# Reading a Helical Minibinder Against Phosphohistidine Phosphatase

Our target is a phosphohistidine phosphatase from Actinomycetota, an enzyme that removes phosphate from histidine. The sequence shown may be one domain of it.

Target sequence: MADPISPIRTLLLMRHAKSDYPDGVADHDRPLAARGIREAGLAGDWIRANIAAVDAVLCSTATRTRQTLERTGIDAPVQFAERIYDARPGTVIDEINGVSSRFGTDPSTVLLIGHEPAMSAVALGLADGSNPTAAASISLKFPTSAIAVLRVNSSWDQLALGGATLVRFHVPR

The binder is a 67-residue helical minibinder, and this is where it begins.

Starting design: MSRLGQAQSTAEFIAFSNELKKSLEGAEEFKRFAEENAARLFETNPSLYRIMREFAEDFVEQFGISL

In silico complex, binder last:
Amino acid sequence: MADPISPIRTLLLMRHAKSDYPDGVADHDRPLAARGIREAGLAGDWIRANIAAVDAVLCSTATRTRQTLERTGIDAPVQFAERIYDARPGTVIDEINGVSSRFGTDPSTVLLIGHEPAMSAVALGLADGSNPTAAASISLKFPTSAIAVLRVNSSWDQLALGGATLVRFHVPR
Amino acid sequence: MSRLGQAQSTAEFIAFSNELKKSLEGAEEFKRFAEENAARLFETNPSLYRIMREFAEDFVEQFGISL
């Protein structure tokens, strides 16, 4: 349990935006489609309007996640992590656990841009069960560009299963 | 054997899937492949499974088919 005056920590889990499938391009290098460019911009607008400023970004090395970040217009320190590409959920949680050490700070709002099925599994696994409506929506589908917003109930290095409150699930349209 | 089952790389799978997106008949062929292979790919080739699931989203949106 956090102490009575713990800082608020917010985790944003975002699935990359809609991607294109050009012939002859390996999966890691697939770019965004035009729809994805537009929706990543809408996601960035939503974050700026509804969330405190992002102050650390963990992003998969895939082209589509890098382009998603770019199109959100979020201006924050970024660490690109190959381990988030095709990651199992536990690997994603390990990356989040290391965020303070990686950035040399204790960030208040962390954005992670990754892939399915890990975005769903991490969001649902970290959730403490207090928002069954949002959890049901995530269980049904985590669309491209969608954002799960979690309030972290511990330090980043102690975040574990059940350790966050799922505040909101947003699909930019 | 379907062309999707003959793909020897993710690039080939993508190219074959792009061809199938051109018609409802192709979409139904993709649906049959996904239904027949999802469990196997989930266990043996997670990267290809993910690509297949991403393509399935396109087929659902474009053709209204259930996957």

Everything here is computed: a structure prediction model supplies the poses, its interface score decides each outcome, and nothing has been measured at the bench.

Let's look at how the starting design sits. Two of its helices do most of the touching. On helix 1, Ile14 packs against the target's Tyr21, while Asn18 hydrogen-bonds to the backbone of Tyr21 and to Asp23. Helix 3 carries a row of polar and charged residues. Ser47 hydrogen-bonds to target Asp86, and Arg50 forms salt bridges with Asp27 and Asp86, though it also lies near the target's Arg30 and Arg64. Glu54 pairs with those same two arginines, with Asp27 uncomfortably close. Further along, Glu57 pairs with Arg15, Asp58 with Lys18 and Glu61 with Arg35. Between them, Ile51 packs on Asp27 and Phe55 on Tyr21.

So this is a strongly charged surface with a few greasy contacts. I'll call the best design so far the parent, and each candidate is compared with it. Try to guess each outcome before I give it.

## 1. p.Glu61Ser

The first change is near the far end of helix 3. In the parent, Glu61 makes a salt bridge with the target's Arg35. Serine is shorter and carries no charge.

Applied to this binder, p.Glu61Ser is predicted to be detrimental to binding the target, so the parent stays. The model settles on no reliable placement for Ser61. The likely reason is the lost charge: serine cannot replace the salt bridge to Arg35.

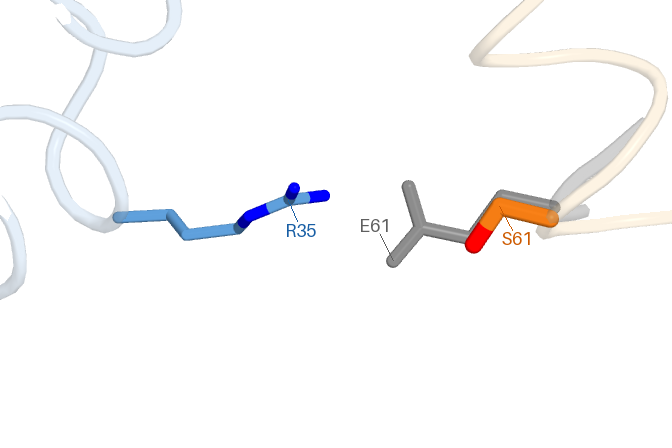
Close-up of p.Glu61Ser beside target Arg35, with the old side chain in gray, the new one in orange and the target's residues in blue. The close-ups each come from a single predicted structure, whose polar contacts are dashed; the text goes by what most predictions agree on, which may be fewer bonds.

## 2. p.Glu54Leu/p.Glu61Val

Two changes on helix 3 now. Glu54 pairs with target Arg30 and Arg64 while sitting near Asp27, and Glu61 pairs with Arg35. Both become hydrophobic.

With p.Glu54Leu/p.Glu61Val, the binder likely ranks below the parent, which is kept. Neither new side chain is placed with confidence. Leucine and valine cannot form salt bridges, which probably matters beside so many arginines, but the pair doesn't tell us how the cost is shared.

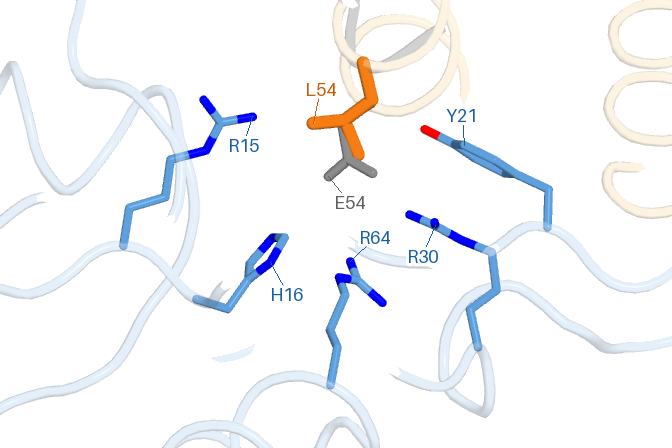
Close-up of p.Glu54Leu laid onto the earlier design's pose, with target Arg15, His16, Tyr21, Arg30 and Arg64.

## 3. p.Glu54Gln

Here position 54 changes alone. Glutamine is close to glutamate in size but neutral, so it removes both the attraction to target Arg30 and Arg64 and the repulsion from Asp27.

Under the p.Glu54Gln variant, interaction with the target is predicted to be disfavoured, and the parent is unchanged. Gln54 has no dependable pose. Since size barely changes, the negative charge itself seems to be worth having here, even with Asp27 nearby.

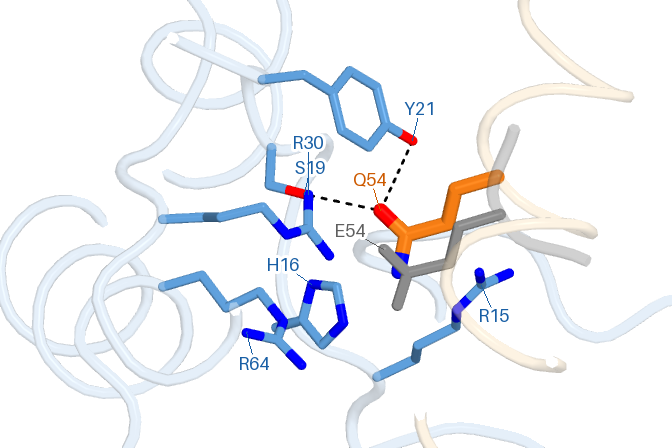
Close-up of p.Glu54Gln with target Arg15, His16, Ser19, Tyr21, Arg30 and Arg64.

## 4. p.Glu61Tyr

Back to position 61, where Glu61 holds its salt bridge with target Arg35. This candidate offers a large aromatic ring instead of a charge.

Applied to this binder, p.Glu61Tyr is predicted to be detrimental to binding the target. The parent carries on as it was. The model is unsure where Tyr61 goes, and the ring apparently doesn't make up for the missing charge pair with Arg35.

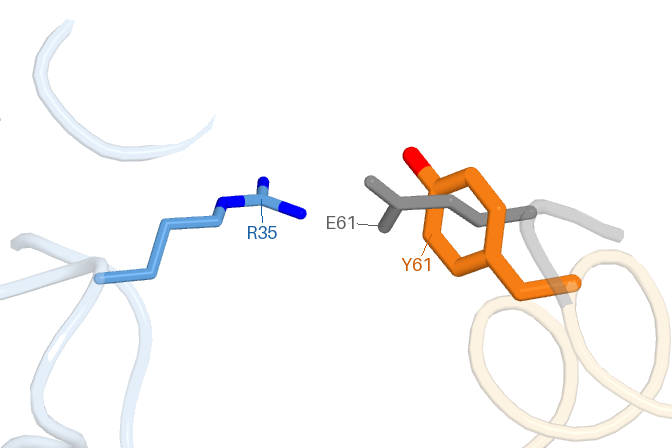
Close-up of p.Glu61Tyr with target Arg35.

## 5. p.Pro46Tyr

Now the start of helix 3. Pro46 makes no steady contact with the target. Tyrosine brings an aromatic ring and a hydroxyl.

With p.Pro46Tyr, the binder likely ranks far above the parent, and it becomes the new parent. Tyr46 packs against target Asp86, Ala87, Arg88 and Pro117, and its side chain hydrogen-bonds to the backbone of Ala87. Elsewhere, Ile14 now also packs on Asp27, Phe42 makes a backbone hydrogen bond to Arg88, and Tyr49 packs on Pro117. Arg50 gives up its salt bridge with Asp27 but moves out of Arg30's neighbourhood. The gain plausibly comes from a large aromatic surface where there was little contact before.

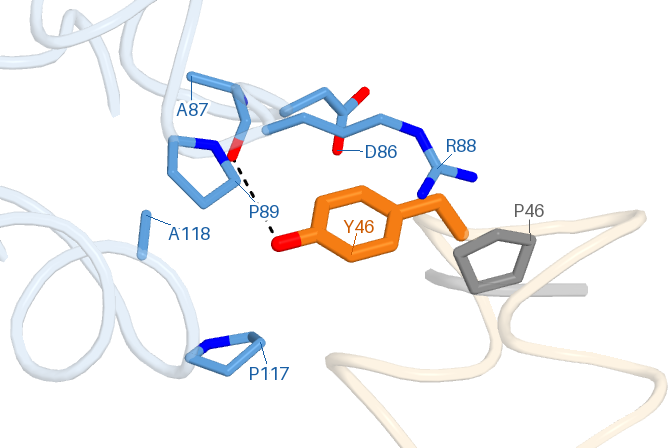
Close-up of p.Pro46Tyr with target Asp86, Ala87, Arg88, Pro89, Pro117 and Ala118.

## 6. p.Phe55Ala

Phe55, in the middle of helix 3, packs its ring on target Tyr21. This change trims it to a single methyl group.

Under the p.Phe55Ala variant, interaction with the target is predicted to be favoured, and the change is carried forward. Ala55 makes a hydrogen bond to Tyr21 through its own backbone. One reading is that a small side chain suits this close spot better than a bulky ring.

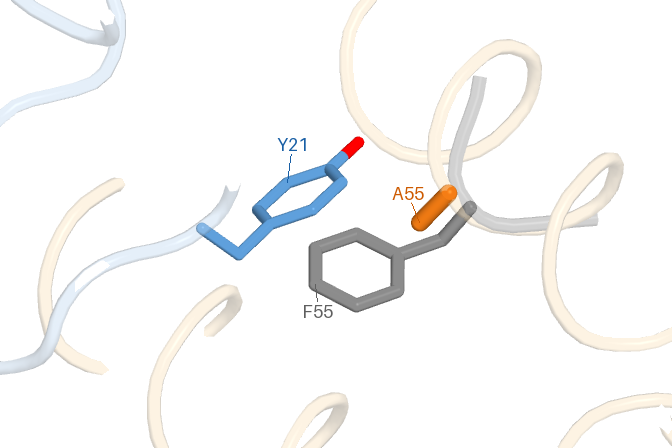
Close-up of p.Phe55Ala with target Tyr21.

## 7. p.Ile14Phe

Over to helix 1. Ile14 packs on target Tyr21 and Asp27, and the change swaps it for a larger, aromatic side chain.

Applied to this binder, p.Ile14Phe is predicted to be detrimental to binding the target, so isoleucine stays in the parent. Yet Phe14 touches more: Tyr21, Ala26, Asp27 and Arg30. Glu57 also gains a salt bridge with target Lys141, and Asp58 a hydrogen bond to Tyr21, while Arg50 loses its packing on Pro117. The contacts don't really explain this result.

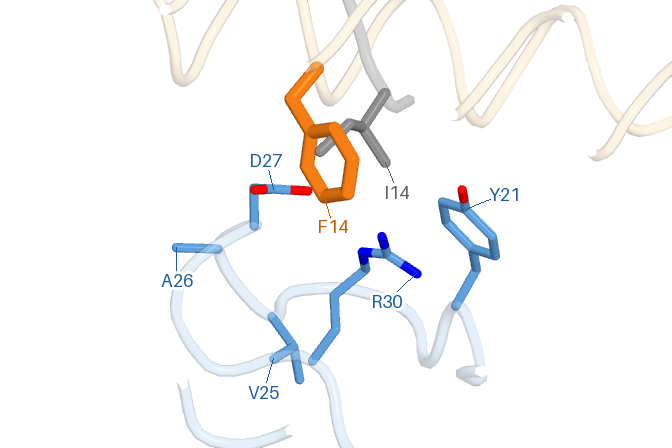
Close-up of p.Ile14Phe with target Tyr21, Val25, Ala26, Asp27 and Arg30.

## 8. p.Ala11Glu/p.Ile51Leu

This candidate changes two helices at once. Ala11, on helix 1, has no steady target contact. Ile51, on helix 3, packs on target Asp27, and leucine is the same size with a different branching.

With p.Ala11Glu/p.Ile51Leu, the binder likely ranks above the parent, and both changes are kept. Glu11 packs on target Val25 and Ala26, and Leu51 still packs on Asp27. Nearby, Thr10 now packs on Asp27 and hydrogen-bonds to its backbone. Ile14 trades Asp27 for Arg30, and Glu61 drops a salt bridge with Lys18. Added contact from the longer residue 11 may help, but the two changes aren't separated.

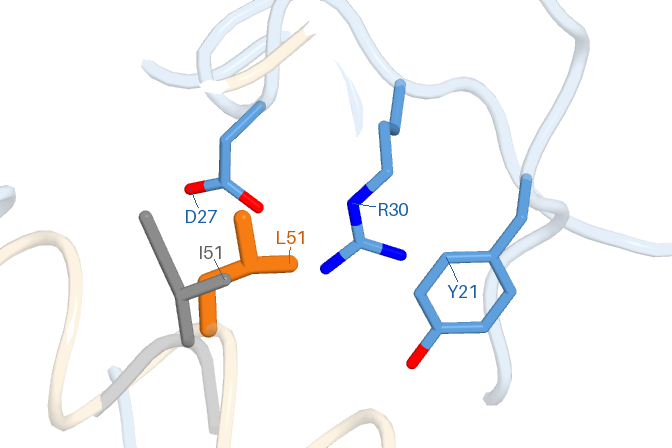
Close-up of p.Ile51Leu with target Tyr21, Asp27 and Arg30.

## 9. p.Tyr49Leu

Tyr49, near the start of helix 3, packs on target Pro117. Leucine is still hydrophobic but has no ring.

Under the p.Tyr49Leu variant, interaction with the target is predicted to be strongly disfavoured, and the parent holds. Leu49 has no trustworthy pose. Losing the flat aromatic surface against Pro117 is a likely contributor.

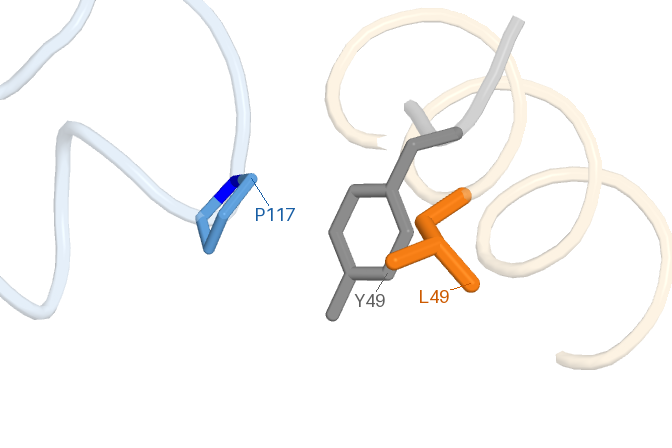
Close-up of p.Tyr49Leu with target Pro117.

## 10. p.Tyr46Pro/p.Leu51Ile

This pair puts the starting residues back at two positions. Tyr46 packs on target Asp86, Ala87, Arg88 and Pro117, and Leu51 packs on Asp27.

Applied to this binder, p.Tyr46Pro/p.Leu51Ile is predicted to be strongly detrimental to binding the target, and the parent keeps Tyr46 and Leu51. Pro46 has only a slight touch on Arg88, while Ile51 still packs on Asp27. Phe42's hydrogen bond to Arg88 and Tyr49's packing on Pro117 both disappear. Ile14 regains Asp27, Glu54 gains a hydrogen bond to His16, and Glu61 gains a salt bridge with Lys18. Loss of the tyrosine's surface is the likelier cause, though the pair can't prove it.

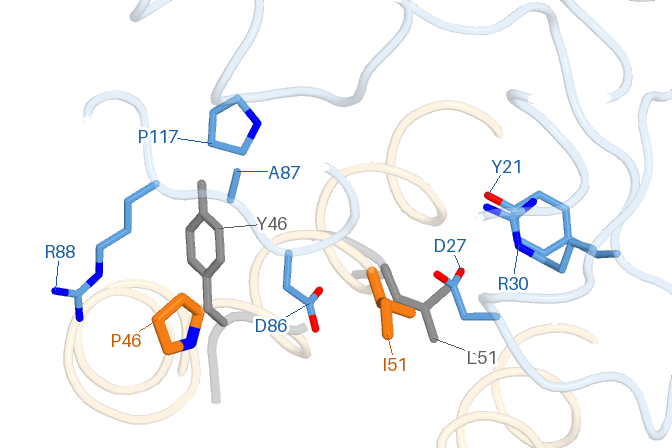
Close-up of p.Tyr46Pro/p.Leu51Ile with target Tyr21, Asp27, Arg30, Asp86, Ala87, Arg88 and Pro117.

## 11. p.Arg50Glu/p.Glu57Ile

Arg50 is busy in the parent. It forms a salt bridge with target Asp86, hydrogen-bonds to the backbone of Tyr85, and packs on Tyr85 and Pro117, all with Arg64 close by. Glu57 pairs with Arg15. One change reverses a charge and the other removes one.

With p.Arg50Glu/p.Glu57Ile, the binder likely ranks far below the parent, which remains in place. Neither new side chain is confidently positioned. Glutamate would be expected to repel Asp86, and isoleucine cannot pair with Arg15, but the two effects arrive together.

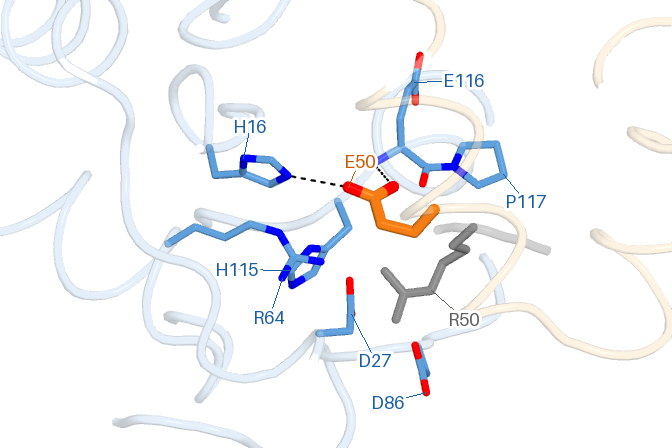
Close-up of p.Arg50Glu with target His16, Asp27, Arg64, Asp86, His115, Glu116 and Pro117.

## 12. p.Glu61Tyr

We have seen this change before, but the parent is now different. Glu61 still has its salt bridge with target Arg35.

Under the p.Glu61Tyr variant, interaction with the target is predicted to be essentially unaffected, and the parent keeps its glutamate. Tyr61 finds no steady contact. The contacts don't say why losing this salt bridge costs so little here; perhaps the improved interface elsewhere leans on it less.

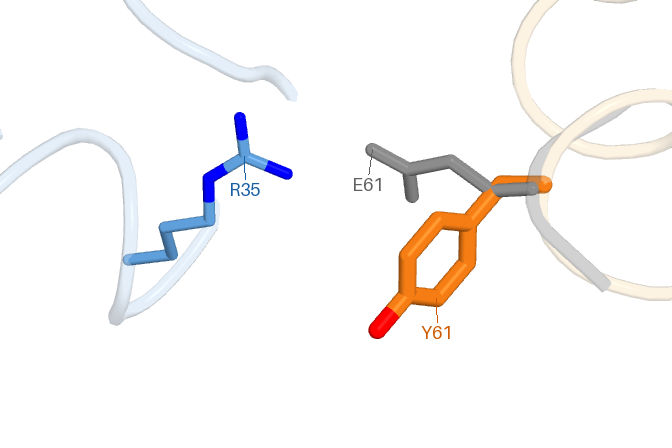
Close-up of p.Glu61Tyr, made in the later parent, with target Arg35.

## 13. p.Thr10Arg

On helix 1, Thr10 packs on target Asp27 and hydrogen-bonds to its backbone. Arginine is longer and positively charged, and acidic residues are within the neighbourhood.

Applied to this binder, p.Thr10Arg is predicted to be strongly detrimental to binding the target, so threonine remains. Arg10 does find partners: a salt bridge with Asp86, plus a hydrogen bond to Tyr85 and packing on it. But the Asp27 contacts go, Glu11 loses Val25, Ile14 loses Arg30, and Asn18 loses its bond to the Tyr21 backbone. The new contacts seem to come at the expense of the rest of helix 1.

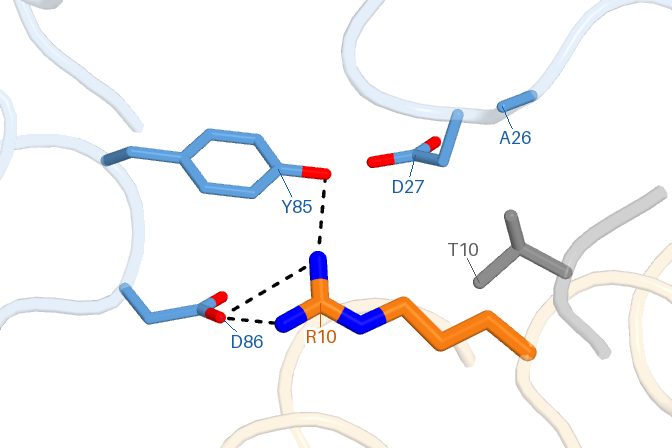
Close-up of p.Thr10Arg with target Ala26, Asp27, Tyr85 and Asp86.

## 14. p.Asn18Asp/p.Tyr46Pro

Asn18 uses its side chain to hydrogen-bond to the backbone of target Tyr21 and to Asp23. Tyr46 packs on Asp86, Ala87, Arg88 and Pro117. Here the first gains a negative charge and the second returns to proline.

With p.Asn18Asp/p.Tyr46Pro, the binder likely ranks far below the parent, and neither change is adopted. The model places neither residue with confidence. Aspartate facing Asp23 should be repelled, and proline lacks the aromatic surface, so either could contribute.

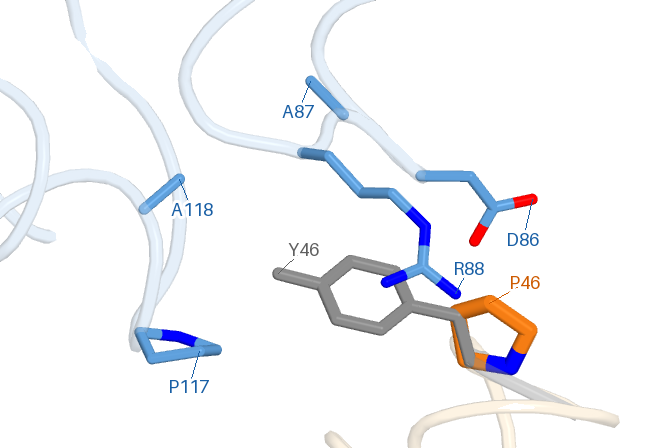
Close-up of p.Tyr46Pro laid onto the earlier design's pose, with target Asp86, Ala87, Arg88, Pro117 and Ala118.

## 15. p.Tyr49Phe

Position 49 again, where Tyr49 packs on target Pro117. Phenylalanine keeps the ring and drops only the hydroxyl.

Under the p.Tyr49Phe variant, interaction with the target is predicted to be strongly disfavoured, and the parent retains tyrosine. Phe49 still packs on Pro117. Asp58 even gains packing and a hydrogen bond on Tyr21, and Glu61 a salt bridge with Lys18. The hydroxyl appears to matter, but the contacts don't show how.

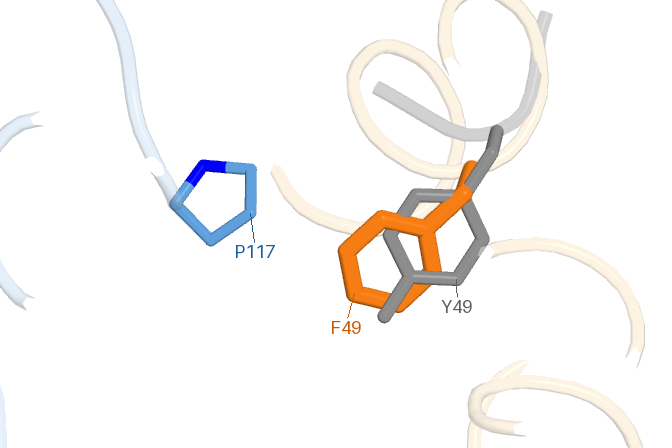
Close-up of p.Tyr49Phe with target Pro117.

## 16. p.Glu43Arg

This is our one stop on helix 2. Glu43 only grazes target Arg88, and the change reverses its charge.

Applied to this binder, p.Glu43Arg is predicted to be neutral for binding the target, and the parent is left alone. Arg43 grazes Arg88 just as lightly. With so little contact either way, the charge probably has little to act on.

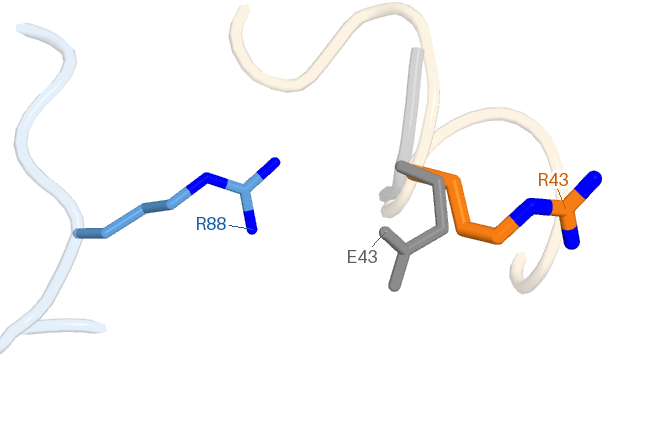
Close-up of p.Glu43Arg with target Arg88.

## 17. p.Glu61Lys

Once more to Glu61 and its salt bridge with target Arg35. Lysine replaces the negative charge with a positive one.

With p.Glu61Lys, the binder likely ranks far below the parent, which keeps Glu61. Lys61 has no settled pose. A positive charge would be expected to repel Arg35, which is a different matter from simply losing the salt bridge, as tyrosine does.

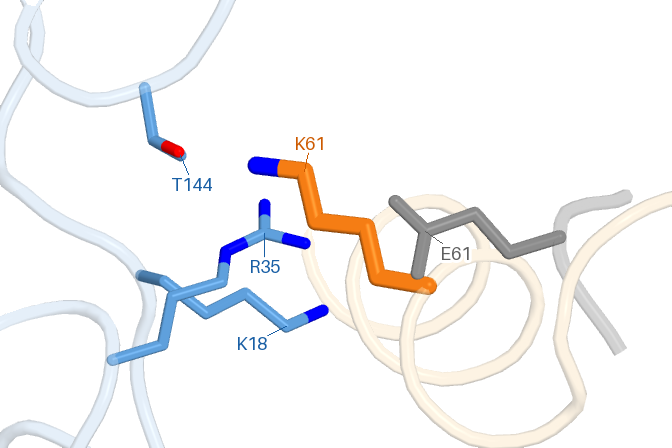
Close-up of p.Glu61Lys laid onto the earlier design's pose, with target Lys18, Arg35 and Thr144.

## 18. p.Glu11Ile/p.Ala55Trp

Glu11 packs on target Val25 and Ala26. Ala55 packs on Tyr21 and hydrogen-bonds to it through its backbone. The first becomes a branched hydrophobic residue, the second the largest side chain of all.

Under the p.Glu11Ile/p.Ala55Trp variant, interaction with the target is predicted to be strongly disfavoured, and the parent stands. Neither replacement is placed reliably. Tryptophan may simply be too big beside Tyr21, but the share owed to Ile11 is unknown.

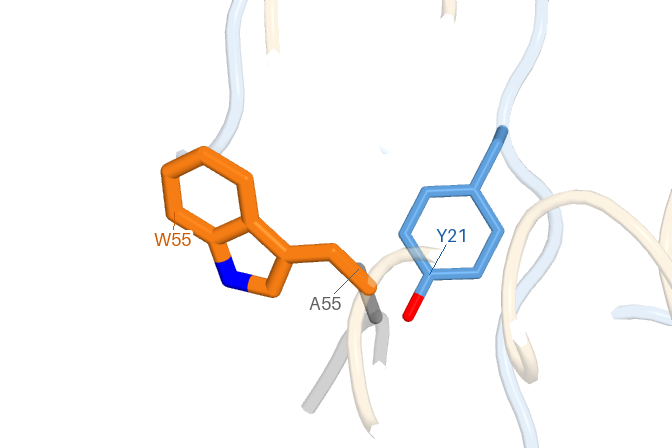
Close-up of p.Ala55Trp laid onto the earlier design's pose, with target Tyr21.

## The design we end with

The overall best is the parent that emerged from candidate 8. It carries p.Ala11Glu, p.Pro46Tyr, p.Ile51Leu and p.Phe55Ala, and is predicted to rank far above the starting design.

Final design: MSRLGQAQSTEEFIAFSNELKKSLEGAEEFKRFAEENAARLFETNYSLYRLMREAAEDFVEQFGISL

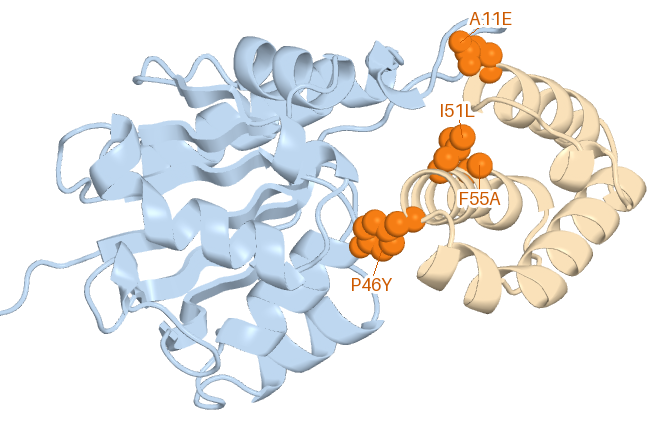
The whole final complex, with the target in pale blue, the binder in pale orange and the side chains that differ from the start as orange spheres.

## What this target wants from a binder

The predictions favor aromatic residues at the start of helix 3. Tyr46 covers target Asp86 to Arg88 and Pro117, and its arrival alone brought a large gain. Tyr49 beside Pro117 looks equally particular: neither leucine nor phenylalanine substitutes for it.

Along the rest of helix 3, they favor charges that answer the target's own. A negative residue at 54 suits Arg30 and Arg64. At 61, glutamate is a sound choice opposite Arg35; tyrosine became tolerable in the later parent, but lysine did not. Arg50 facing Asp86 and Glu57 facing Arg15 fit the same logic, though they were tested only together.

Beside Tyr21, position 55 favors a small residue: alanine beat phenylalanine, and tryptophan fared badly in a pair. On helix 1, Thr10 and Ile14 are preferred to the larger residues tried. Asn18 looks well matched to Tyr21 and Asp23, but its aspartate variant was never tested alone. Glu11 and Leu51 helped as a pair, so their separate worth remains open. Position 43 seems free to vary.

What to avoid, then, is a like charge facing the target's, bulk next to Tyr21, and the assumption that more contacts mean a better binder. Phe14 and Arg10 both found new partners, and both were predicted to be worse.